# Designing a minibinder for a phage ABA sandwich domain

A helix leucine, flanked by acidic residues and lying beside an exposed strand edge, marks this site on the target, a phage ABA sandwich domain-containing protein from Paenibacillus.

Target: MTPEDILDSELENLNYAVALEVFEYQPDKHRSGRFLRGNTSFYPRDYSRDVHAAFDVVKEMKKKGWLFILNNEGERWEATFYRDEKKSINVVDVTAESAICKAALLAVLEEE

Starting binder: MLRVRARLTPRGALLLRSLEDDDGSFISAYRPGSSRFDAGDFVIEASRRRDDDGRPAWRVAIRPRDAAPADAEVIVVTARNPEVDVTVPPRPR

A model of the two together, with the target as the first chain:
């Protein structure tokens, strides 16, 4: 998944990508779009549309060592993950949830 | 010195990466509107535009923090030229 794909993604595609790349859940090979939990599978949470789910993403990024800032300017939301003054990821989008998801995905991609 | 790479995505977002003196990197994405942010000792201002065909475009002004806005390096990213790479020197004085 490229940075361009992340920025242009439909919201439901973000949910799967976040579950896979941020939470590092194991995909269920037999049930497309689901992840394994023991002997069962589950759908990813609605990280991109549900504010409570989006903040689970923020908490997971904190475990990975990322600091977080969320700003609102008019009808836009800006999500920033950073480790210091020299390494930061900033995304502006129409909702806080989508900005958080995109910023988290870009941040984990940049860790390389 | 700040190296900046700006790309227009197929759906009209701005993807901007910057690296100051090889010490760090920023990735910023802008949809749908204009924003200003700091990139180390530099300021970047990205403004959404439209090209002559009405397609999304972006004007990106990059300057050292202490430089006047009129002295900013300006790049434009359009559907016809969707990736621009520029290096902006620090303030010489």
């Amino acid at each position: 998944m490229t940075p361009e794909d992340i920025l242009d993604s439909e919201l439901e595609n973000l949910n799967y990508a976040v579950a896979l790349e941020v939470f590092e859940y194991q995909p269920d090979k037999h049930r497309s779009g689901r992840f394994l939990r023991g002997n069962t599978s589950f759908y990813p949470r609605d990280y991109s549309r549900d504010v409570h789910a989006a903040f689970d993403v923020v908490k997971e990024m904190k475990k990975k060592g990322w600091l977080f800032i969320l700003n609102n300017e008019g009808e836009r939301w800006e999500a920033t993950f950073y480790r210091d003054e020299k390494k930061s990821i900033n995304v502006v989008d129409v909702t806080a949830e989508s900005a958080i998801c995109k910023a988290a995905l870009l941040a984990v991609l940049e860790e390389e | 010195m700040l190296r900046v790479r700006a790309r227009l995505t197929p759906r009209g977002a701005l993807l901007l990466r910057s690296l100051e003196d090889d010490d760090g990197s920023f990735i910023s994405a802008y949809r749908p509107g204009s924003s200003r942010f700091d990139a180390g000792d530099f300021v970047i201002e990205a403004s959404r535009r439209r090209d002559d065909d009405g397609r999304p475009a972006w004007r990106v002004a990059i300057r050292p923090r202490d430089a006047a806005p009129a002295d900013a390096e300006v790049i434009v990213v359009t559907a016809r030229n969707p990736e621009v790479d520029v290096t902006v020197p620090p303030r010489p004085r």

That leucine is target Leu7. Initially, binder Thr9, Leu15 and Ala29 rest against it, while the binder's third strand pairs with the target backbone from Lys86 to Val92. Every structure and binding effect here comes from computation, not from an experiment. Each step mutates the template, meaning the best binder so far, and only a predicted improvement replaces it.

## Step 1

What does S28Y do in the third strand?

It is expected to help, and joins the template. Ser28 only grazes target Asn90, whereas tyrosine lies against target Leu7 and Val91 and forms backbone hydrogen bonds with Asn90 and Val92. Those bonds initially belong to binder Ala29, suggesting that the strand slides in this model.

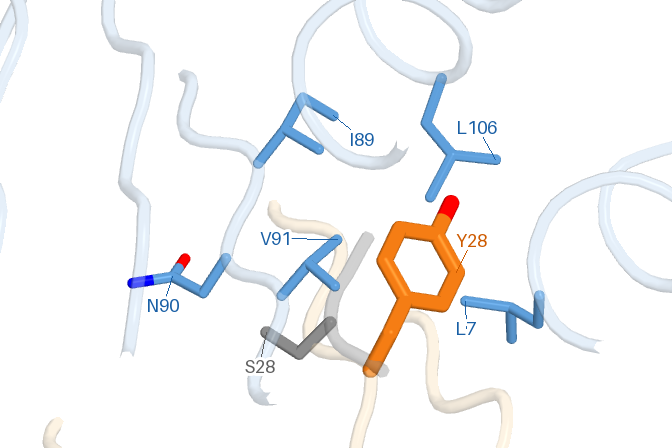
S28Y near target Leu7, Asn90 and Val91, with the old side chain gray, the new one orange and target residues blue. In every panel, a dashed line is a polar contact in that particular model; the text counts only contacts that most of the models share.

## Step 2

How do T9N and R31H fare together?

The predicted effect is strongly negative. In the first strand, Thr9 contacts target Glu4 and Leu7 and hydrogen-bonds to Asp8, while the binder's loop residue Arg31 meets target Arg76 and Val92. The variant cannot be placed reliably, leaving the cause unresolved.

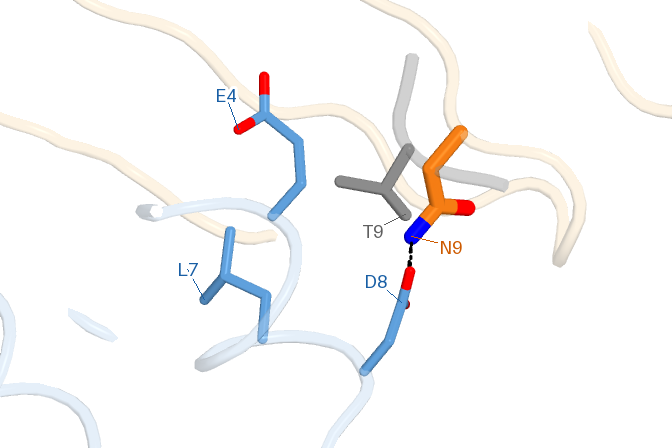
T9N with target Glu4, Leu7 and Asp8.

## Step 3

What follows from R11G and Y30F?

The pair is computed to be favorable and is kept. Glycine gives up the loop arginine's salt bridge to target Glu10 but retains the backbone hydrogen bond to Asp8. On the third strand, Phe30 settles against target Val92, which tyrosine only brushes. Binder Pro10 and Pro32 gain contacts as Leu15 loses some. Either mutation could be responsible.

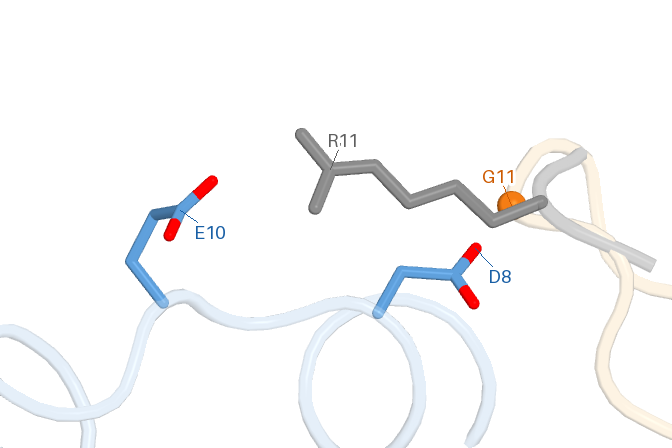
R11G beside target Asp8 and Glu10.

## Step 4

How does the third strand take I27Q?

This mutation is expected to hurt. Glutamine preserves the backbone bonds to target Ser88 and Asn90 and still touches Ile89, but loses isoleucine's contact with Glu110. A branched, nonpolar side chain probably fills this spot better.

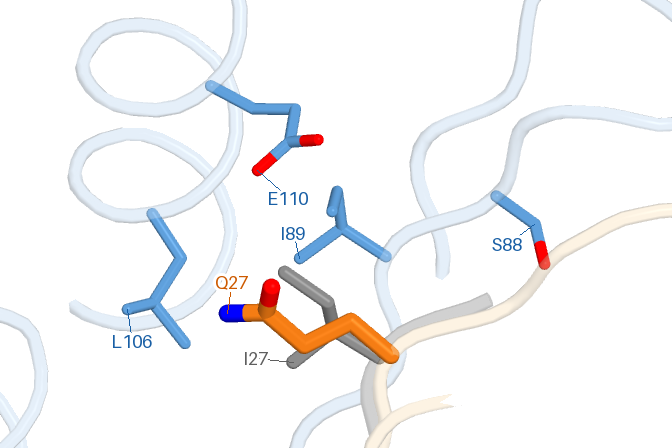
I27Q among target Ser88, Ile89, Leu106 and Glu110.

## Step 5

And I27S at the same position?

It is computed to be very unfavorable. Serine merely skims target Asn90, losing both isoleucine's packing and its backbone pairing. Binder Ala29 and Pro32 shed contacts too, so bulk here may steady the whole strand.

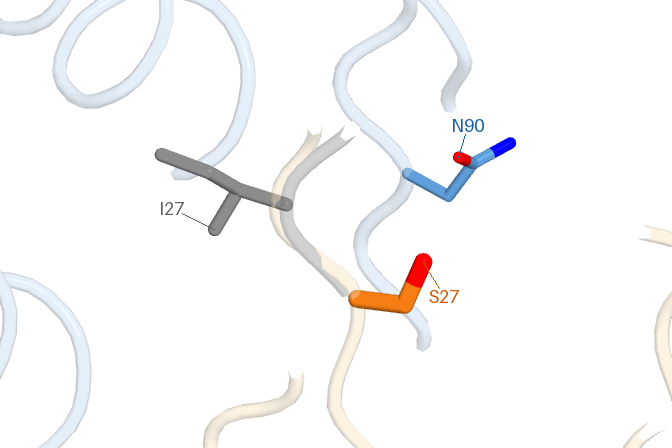
I27S near target Asn90, with the old binder laid onto the new pose.

## Step 6

What does L15V do in the second strand?

The predicted effect is negative. Leu15 rests on target Leu7, which the shorter valine hardly reaches, and contacts with target Val91 and Val94 disappear elsewhere. Reach seems to matter as well as hydrophobicity.

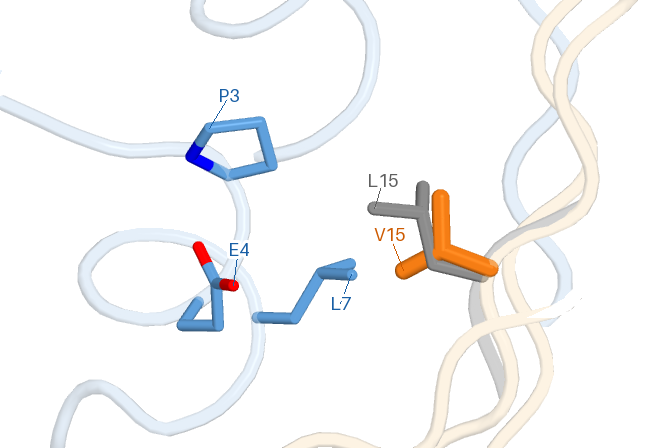
L15V facing target Pro3, Glu4 and Leu7.

## Step 7

What happens with Y28K and R31L?

The predicted effect is roughly neutral, so the template stays. Lys28 keeps tyrosine's contact with target Asn90 and adds a salt bridge to Glu78. Leu31 trades arginine's bonds to target Asp8 and the Leu7 backbone for packing against Leu7 and Lys102. The mutations may offset each other, or each may matter little.

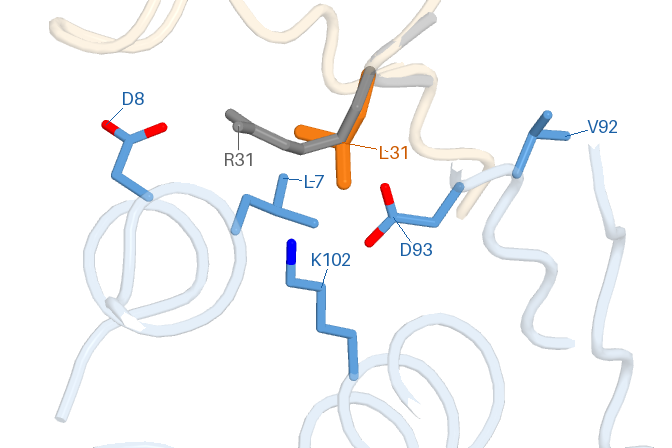
R31L amid target Leu7, Asp8, Asp93 and Lys102.

## Step 8

How do I27V and A29M affect the third strand?

They are expected to hurt badly, and no dependable complex emerges. In the template, both positions pair with the target backbone, and Ala29 fits against target Leu7 and Val91. Methionine might crowd that space, or valine might underfill its own.

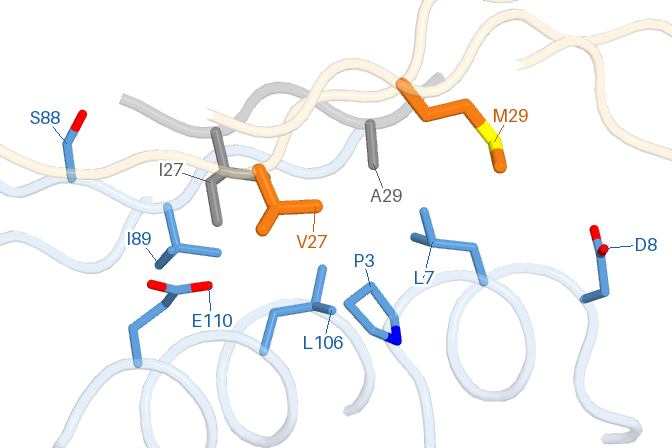
I27V and A29M with target Leu7, Ile89 and Glu110.

## Step 9

What comes of G11T with S25I?

The combination is computed to be highly unfavorable. Thr11 adds packing and hydrogen bonding to target Asp8, but Ile25 loses serine's backbone bond to target Ser88. The binder shifts, and its Ile27 lets go of target Ser88 and Ile89. Disturbed pairing plausibly outweighs the new contacts.

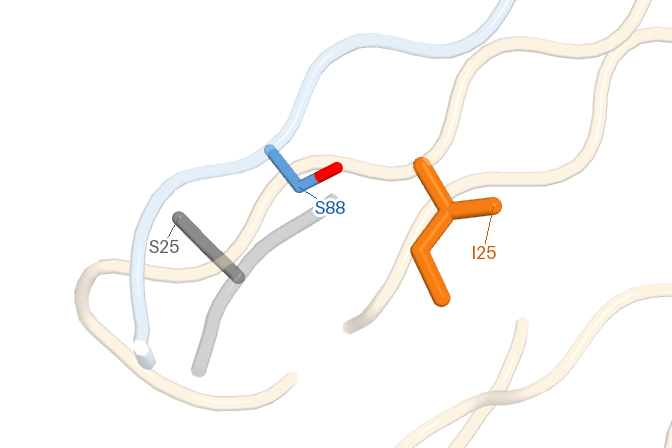
S25I near target Ser88, with the old binder superimposed on the new pose.

## Step 10

What about S25T and A29V?

Their predicted effect is sharply negative. Thr25 replaces backbone pairing to target Ser88 with a different hydrogen bond. Val29 loses alanine's packing and its backbone bonds to target Asn90 and Val92. As in step 8, position 29 may lack room, though neither step isolates it.

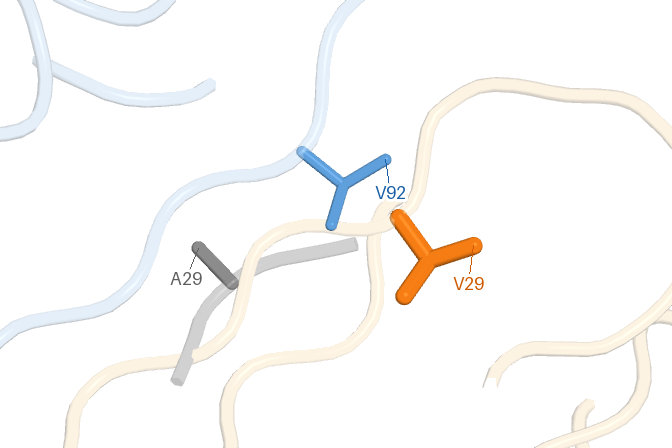
A29V near target Val92, with the old binder laid onto the new pose.

## Step 11

How do the loop mutations G11S and S34T fare?

They are expected to hurt considerably. Ser11 adds contacts with target Asp8, Thr34 keeps the backbone bond to target Arg76, and binder Ser35 gains a bond to that arginine. These contacts do not explain the result.

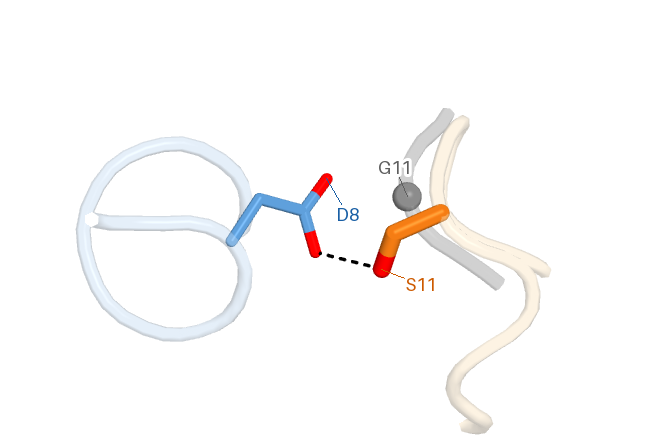
G11S beside target Asp8.

## Step 12

What do Y28P and R31I do?

They are computed to be strongly unfavorable, with no trustworthy placement. In the template, Tyr28 touches target Asn90 and Arg31 forms a salt bridge with target Asp8. Proline lacks a backbone NH and often distorts strands, a plausible cause, although isoleucine may contribute.

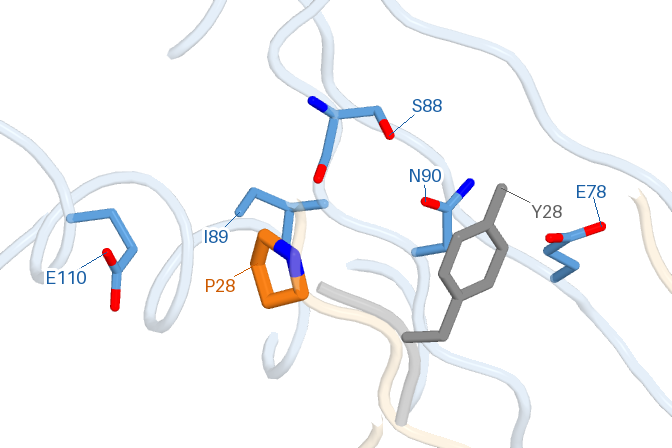
Y28P near target Glu78 and Asn90, with the variant laid onto the earlier pose.

## Step 13

How does the loop after the third strand take P32W?

The predicted effect is negative. Tryptophan keeps proline's contacts with target Arg76, Asp93 and Val94 but loses Val92, and binder Pro10 leaves target Glu4. Proline's compact, rigid ring may seat the loop better.

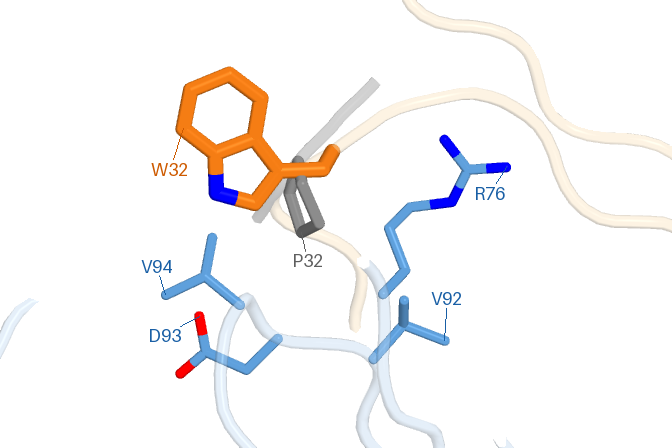
P32W against target Arg76, Val92, Asp93 and Val94.

## Step 14

What happens when F26W accompanies R31L?

This pair is expected to help, and enters the template. Trp26, like phenylalanine, scarcely meets target Ser88. Leu31 gives up the salt bridge to target Asp8 but nestles against Leu7 and Lys102, removing a positive charge near that lysine. Binder Tyr28 gains a hydrogen bond to target Glu78. Better packing and less repulsion could contribute, but neither this step nor step 7 isolates R31L.

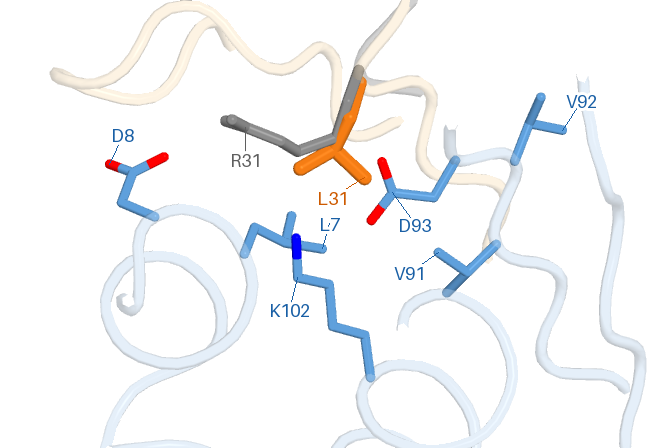
R31L with target Leu7, Asp8, Val92, Asp93 and Lys102.

## Step 15

Where do S25T and L31N lead?

The result is computed to be unfavorable. Thr25 preserves the backbone pairing with target Lys86 and Ser88. Asn31 still bonds to target Val92 but loses leucine's packing against Leu7, Asp93 and Lys102, making it the likelier cause. Binder Tyr28 also loses its bond to target Glu78.

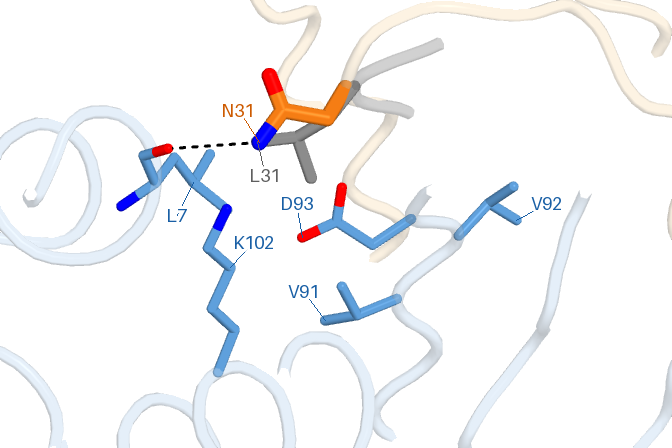
L31N near target Leu7, Val92, Asp93 and Lys102.

## Step 16

What is the effect of D22L with Y28S?

They are expected to hurt greatly, and the variant's position is uncertain. Loop residue Asp22 hardly touches target Lys86, whereas Tyr28 engages target Glu78 and Asn90. Serine may be too short to substitute, though the leucine could also be at fault.

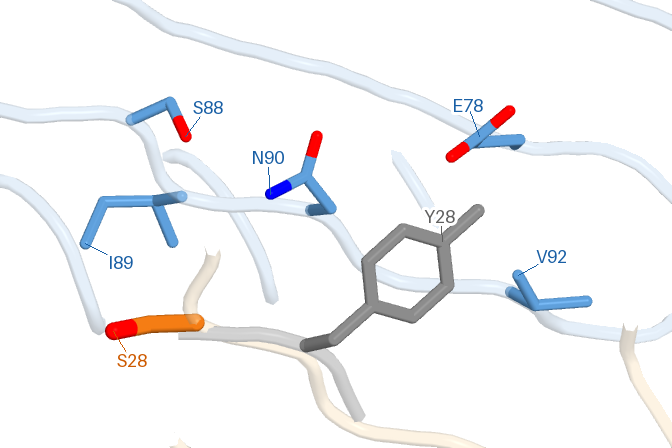
Y28S near target Glu78 and Asn90, with the variant superimposed on the earlier pose.

## Step 17

What does L31H do alone?

Its predicted effect is negative. Like asparagine, histidine keeps the backbone bond to target Val92 but loses the packing against Leu7, Asp93 and Lys102. Binder Ile27 and Tyr28 lose hydrogen bonds too. This patch appears to prefer leucine's nonpolar shape.

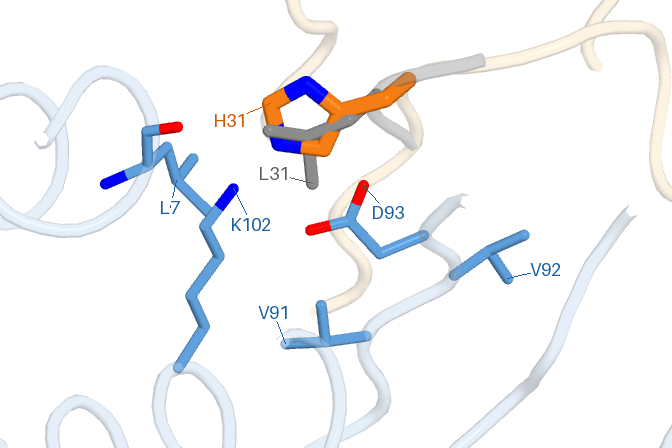
L31H among target Leu7, Val92, Asp93 and Lys102.

## What does this target want from a binder?

The best design comes from step 14 and carries R11G, F26W, S28Y, Y30F and R31L. It is predicted to bind far better than the starting binder, with a confidently modelled interface.

Final binder: MLRVRARLTPGGALLLRSLEDDDGSWIYAFLPGSSRFDAGDFVIEASRRRDDDGRPAWRVAIRPRDAAPADAEVIVVTARNPEVDVTVPPRPR

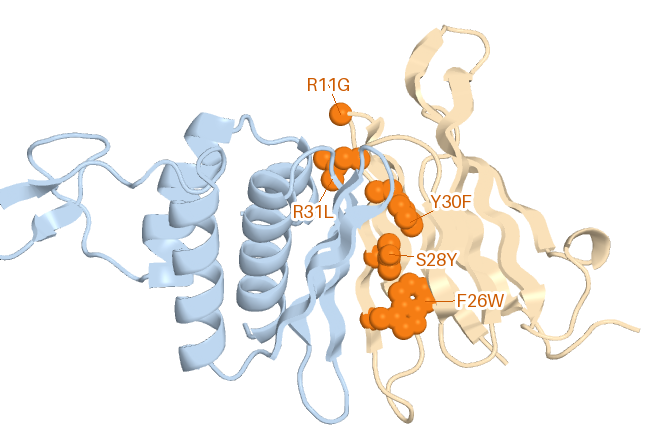
The final complex, with the target pale blue, the binder pale orange and side chains that differ from the start as orange spheres.

The predictions favor a binder strand paired along target Lys86 to Val92, with nonpolar side chains gathered around target Leu7. Single mutations give the clearest guidance for the binder: a bulky, hydrophobic isoleucine at 27, leucine's reach at 15, leucine rather than histidine at 31, and a compact proline at 32. Tyrosine beats serine at 28, where it finally meets target Glu78 and Asn90.

Paired mutations more tentatively support keeping binder Thr9, Gly11, Ser25 and a small Ala29. The predictions argue against polar replacements at 27, asparagine or histidine at 31 and, less certainly, proline within the pairing strand. Extra hydrogen bonds from the loops do not guarantee better predicted binding.